Biochemist: One glutamate on a strand of this target meets a phenylalanine, a tyrosine and the backbone of the starting binder. The target is a putative beta-lactamase-inhibitor-like PepSY-like domain-containing protein from Flavobacteriales.

Its sequence: MKRLFLTGIVAISFAGCSSAQKTEKEGKDSKIPVTVQDAFKKQFPTITDMDWEQEGPNYEAEFENGEVETSVVINASGVILETETEMEPSALPKAILDYLDANYKGQKIKEAAKIVLSNGTVNYEAEVNKKDLIFDNTGTFIKVITE

The starting minibinder, 94 residues long: SEVEDLVDAIRRDMREIFGRSFVLQRIFGKLRKKVRSRLSKGEEITEEELLEMFKEALEEQKEESKGSPKTPGYEEEDFQEILEAFEEALEKLA

Computed backbone of the complex, before any changes:
């Protein structure tokens, strides 16, 4: 679907918030509790460039760790609940690949991730047809996330 | 900075559309690096310049995704959808 380009040059004029965070030295995430930021820094001491989201009671950081895109979910108490790391779709467990071949025939896997929960549980995610499918480590389908 | 806040707002809007996406995450990582480089030189960034910087980041990612074993299912149409979403979000939020 094509969209009309608006060529108007508009100076970006935000209501300037002069509380633009005192030299957070790249971190500039004052909306993220110190406890959460400290937990992140303890686990990932060399990562200074990340995006934060608040989702309900939890906080999610997205970042590049080496050449691997990574996401972590941390609760307000500073416990890392989940770590999601990018992986090659072809490296997914065979049972998952077989499931996708059978149920999403002819559709390519766009992305895949390994998910490690705080209790050590390992799940996998595959993105197919704009859906994020979650599997356990034996290849059993758990759920779909749409959005 | 105001530009960085705008980028963050656009990223949130696009995340609502595309969900968690490592390709999108990479594109915004590239955009932030370009924005910080310009801001570190004391330069201002117009909306038009921000859009061009996004297009550059998108093209870099598209080239990196070619033949990549991590993103085998991305096609030209996916990148076109991402660009259109950025354009719409920029118009809405700027």

What surrounds that glutamate?

Structural biologist: That is target E111, on a sheet rich in acids, including D51, E62, E69 and E86, with lysines K108, K110 and K130 to one side. The binder faces it mainly with its first two helices and a loop around residue 70. Every structure and every gain, loss or tie here is a computational estimate, not a measurement.

Biochemist: What does Q25R do in the binder's second helix?

Structural biologist: It outperforms the starting design in silico. The glutamine lies against target E62 and E69, hydrogen bonding to E69 and the backbone of F63 and T70. Arginine forms salt bridges with target D51 and E69, bonds to the E62 backbone and rests against E62 and F63. A long cation plausibly suits this acidic patch, although the binder also repositions. This mutant becomes the parent, the design that new substitutions are made in and compared with.

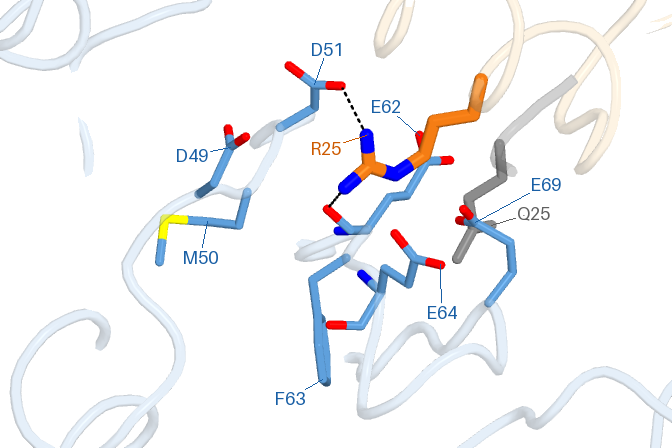
Binder Q25R near target D51, E62, F63 and E69, with the old side chain in gray, the new one in orange and target residues in blue. Here and below, any dashes link polar atoms that lie close in one sampled model; only those that persist from model to model count as bonds in the text.

Biochemist: And Y74K, in the binder's loop?

Structural biologist: It ranks far lower. The tyrosine lies against target K110 and E111 and hydrogen bonds to E111. Lysine still touches E111 and pairs with target E127, but loses the K110 contact and the hydrogen bond. Next door, binder G73 loses its backbone bond to target I109. The new salt bridge apparently cannot replace a broad ring, so Y74 stays.

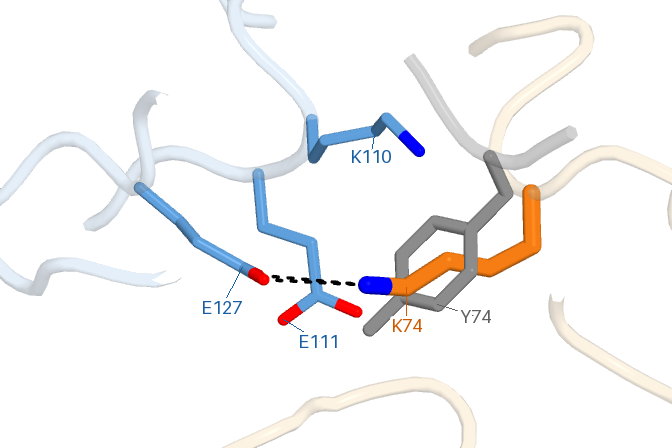
Binder Y74K with target K110, E111 and E127.

Biochemist: What about K70Y in the same loop?

Structural biologist: Predicted binding is essentially unchanged. The lysine has a salt bridge to target E86 and a hydrogen bond to the E67 backbone. Tyrosine gives up both and spreads across target E86, M87 and E88. Added surface contact may offset the lost polar bonds, and the parent keeps K70.

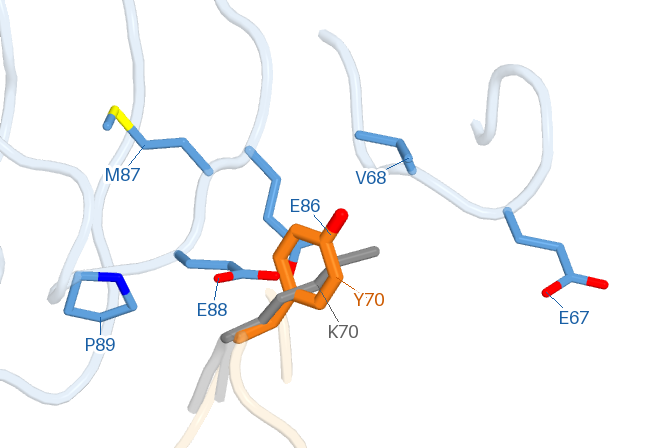
Binder K70Y beside target E67, E86, M87 and E88.

Biochemist: How does R25Y fare?

Structural biologist: It ranks worse. Tyrosine rests against target E62 and E69, but the arginine's salt bridges and its bond to the target backbone disappear. With both glutamine and tyrosine trailing arginine, positive charge is the likely advantage here, and R25 remains.

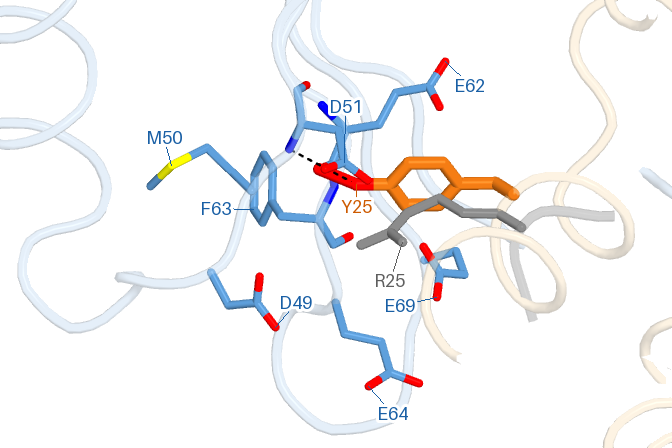
Binder R25Y among target D51, E62, F63 and E69.

Biochemist: And R11Y, in the binder's first helix?

Structural biologist: It ranks level with the parent. The arginine bridges to target D51 and E53, whereas tyrosine keeps contact with D51 and hydrogen bonds to target E62. Charge seems less important here than at binder position 25, but with no gain the substitution is set aside.

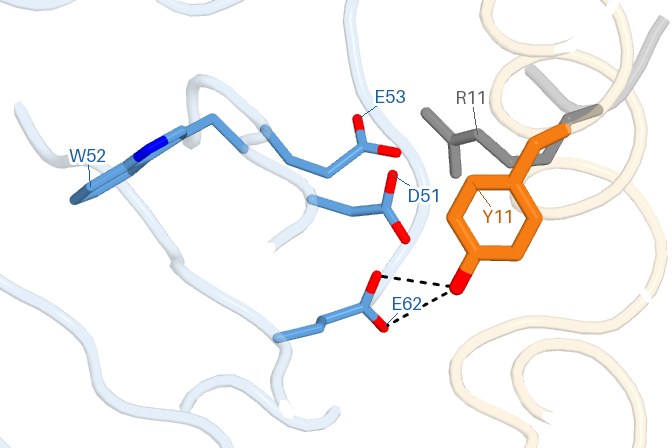
Binder R11Y near target D51, E53 and E62.

Biochemist: What happens with G73N in the binder's loop?

Structural biologist: Predicted binding is improved. The glycine offers only a backbone hydrogen bond to target I109. Asparagine bonds to the I109 backbone, leans against target K108 and uses its own backbone to bond to target K110. A small polar side chain probably fastens the loop more fully to this stretch. As the binder resettles, its S21 gains a bond to target E111 and its R25 one to the T70 backbone, while the R25 bridge to D51 goes, so the benefit may not be purely local. The parent is now Q25R+G73N.

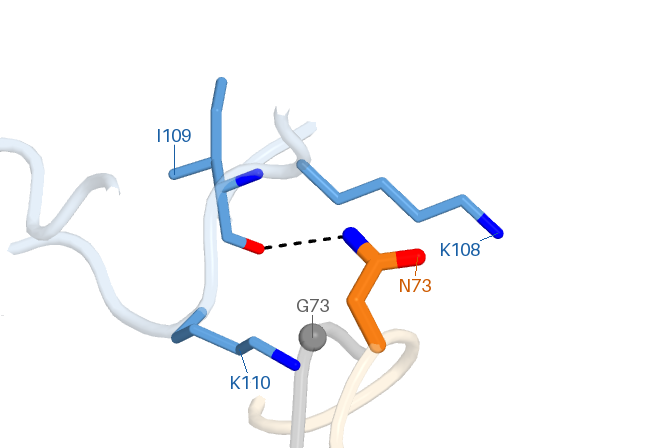
Binder G73N alongside target K108, I109 and K110.

Biochemist: What does G29R do in the binder's second helix?

Structural biologist: The ranking hardly moves. Glycine has no lasting contact with the target, while arginine reaches target E64 and E69 with salt bridges. However, binder R25 loses its bond to the target T70 backbone. Binder R25 and R26 already engage E69, so another cation may add little, and G29 stays.

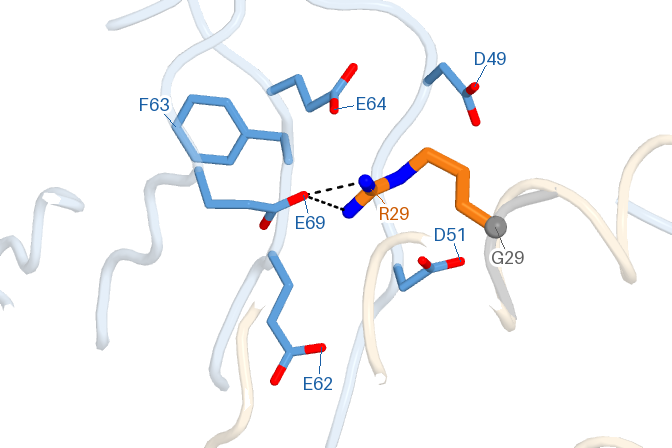
Binder G29R near target E64 and E69, with the old binder superimposed on the new pose.

Biochemist: How does Y74K behave with N73 beside it?

Structural biologist: It underperforms the parent by a wide margin in silico. This time lysine keeps the tyrosine's contact with target K110 and E111 and forms salt bridges with E111 and E127. Elsewhere, binder R20, S21 and R25 lose hydrogen bonds to the target. Both backgrounds suggest that the ring helps seat the binder in a way a flexible cation cannot, so Y74 is retained.

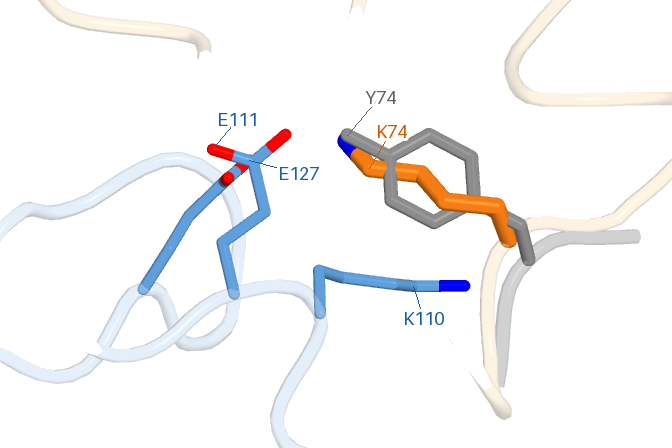
Binder Y74K in the N73 background, with target K110, E111 and E127.

Biochemist: What about reversing a charge in the binder's first helix with E16K?

Structural biologist: It ranks about the same. Glutamate and lysine alike only graze target E147, probably too loosely for the charge to matter. The parent stands.

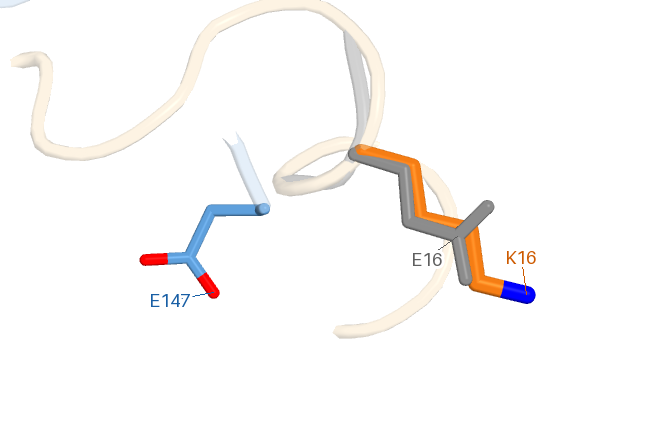
Binder E16K and target E147, with the old binder overlaid on the new pose.

Biochemist: And G19A, in the loop between the binder's first two helices?

Structural biologist: Predicted binding is reduced. Glycine just brushes target D132 and E147, while alanine presses against D132. The binder moves, and its R26 and K70 both lose their bonds to the target E67 backbone. New contacts with target L4 and F5 appear, but bring no net benefit. The turn may need glycine's flexibility or small size, and G19 is kept.

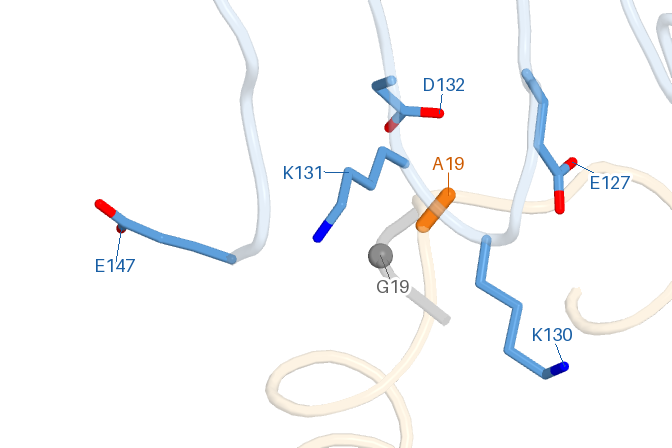
Binder G19A near target D132 and E147.

Biochemist: What comes of D8E in the binder's first helix?

Structural biologist: It ties with the parent in silico. The aspartate hardly reaches target K28. The longer glutamate forms a salt bridge with it, but also sits near the like charge of target D51. Attraction and repulsion may cancel, and D8 stays.

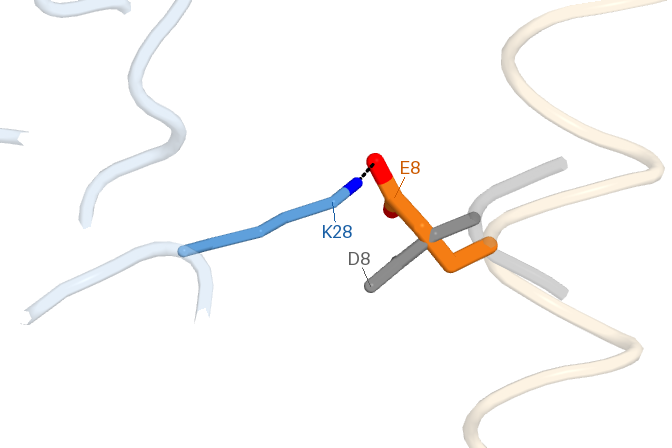
Binder D8E with target K28.

Biochemist: And E91K, in the binder's fourth helix?

Structural biologist: Predicted binding is unchanged. Neither residue holds a contact with the target, so extra positive charge this far out seems to offer nothing. It is not carried forward.

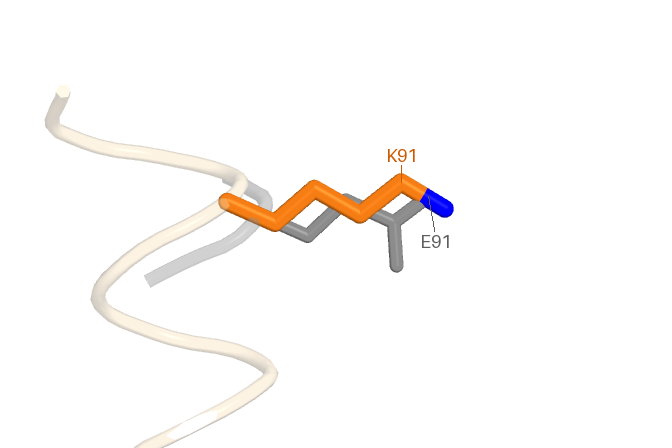
Binder E91K, with no target residue close enough to be drawn.

Biochemist: How does I17Y do in the binder's first helix?

Structural biologist: Its rank is comparable to the parent's. Isoleucine skims target K130, and tyrosine settles against it. A ring can lie well along a lysine's hydrocarbon chain, but this contact brings no evident gain, so I17 remains.

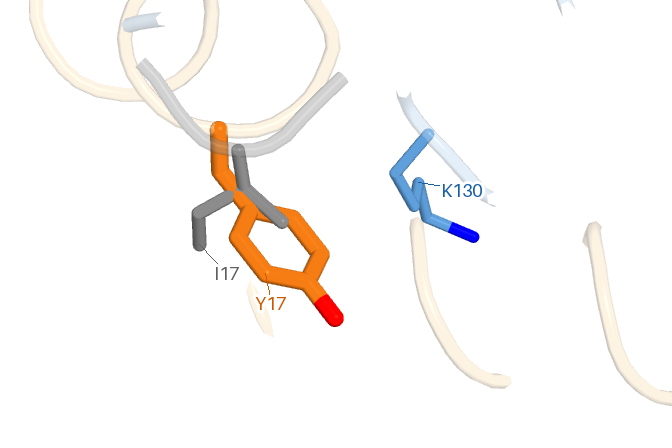
Binder I17Y beside target K130.

Biochemist: What about E16P, which puts proline in that helix?

Structural biologist: It ranks neither higher nor lower. Proline, like glutamate, makes only glancing contact with target E147, and binder R11 loses its bridge to target E53. Proline usually strains a helix, and the contacts do not explain why it is tolerated. The parent keeps E16.

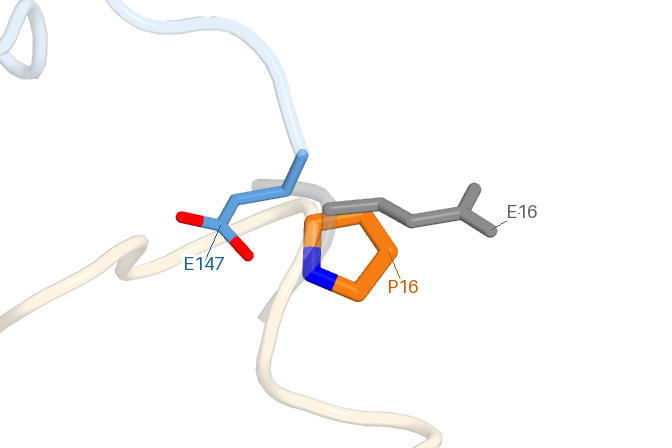
Binder E16P near target E147.

Biochemist: And F22M, in the binder's second helix?

Structural biologist: This mutant underperforms in silico. Phenylalanine covers target E69, E86, E111 and A113. Methionine holds the glutamate contacts and the backbone bond to E111 but loses A113, while binder R25 and K70 lose bonds to the target backbone. A flat, rigid ring probably fills this patch of sheet better than a narrow chain, so F22 stays.

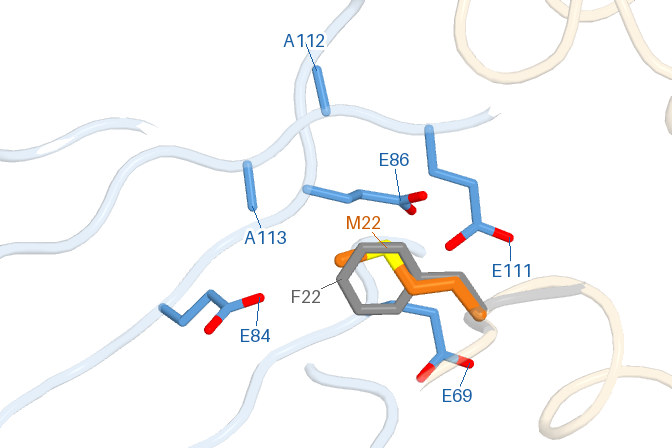
Binder F22M over target E69, E86, E111 and A113, with the old binder superimposed on the new pose.

Biochemist: What does D13E do in the binder's first helix?

Structural biologist: It ranks on a par with the parent. Neither acid keeps a contact with the target. In a repositioned complex, binder R15 gains a bridge to target E147 and binder R20 loses its backbone bond to target D132, apparently an even exchange. D13 is retained.

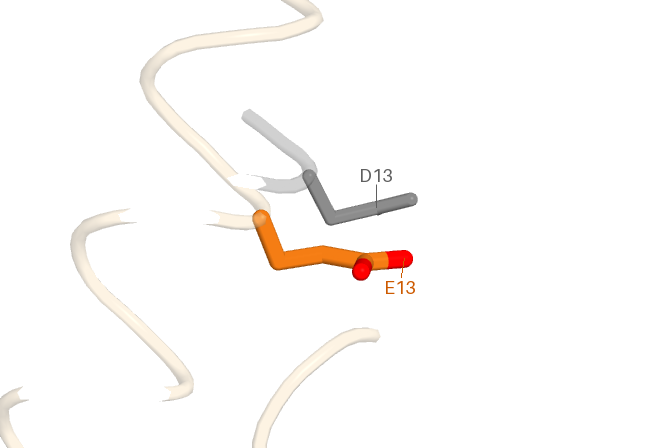
Binder D13E, with no target residue near enough to show.

Biochemist: Which design comes out best overall?

Structural biologist: Q25R+G73N, which ranks higher than the starting design and has a confidently predicted interface.

Its sequence: SEVEDLVDAIRRDMREIFGRSFVLRRIFGKLRKKVRSRLSKGEEITEEELLEMFKEALEEQKEESKGSPKTPNYEEEDFQEILEAFEEALEKLA

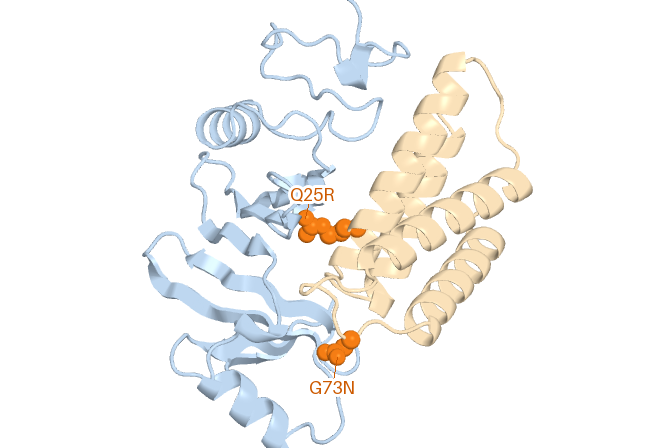
The whole final complex, with the target in pale blue, the binder in pale orange and the substituted side chains R25 and N73 as orange spheres.

Biochemist: So what does this target want from a binder?

Structural biologist: The predictions favor aromatic rings around target E111, with binder F22 reaching A113 and binder Y74 lying against K110. They favor arginine at binder position 25, among target E62, E69 and the T70 backbone, and asparagine at 73, along target K108 to K110. Glycine is preferred to alanine at binder position 19.

Around these, binder R11, R15, R20, R26, R32 and K70 pair with target acids, while binder D78 and E81 pair with target K110 and K130. Tyrosine is tolerated at binder positions 11 and 70, and the other cations and acids in that group are untested.

The changes to avoid are lysine at binder position 74 above all, then methionine at 22, tyrosine at 25 and alanine at 19. Although the site is acidic, added positive charge at binder positions 16, 29 and 91 brings no predicted gain. The models favor a cation placed at 25, with both rings left intact.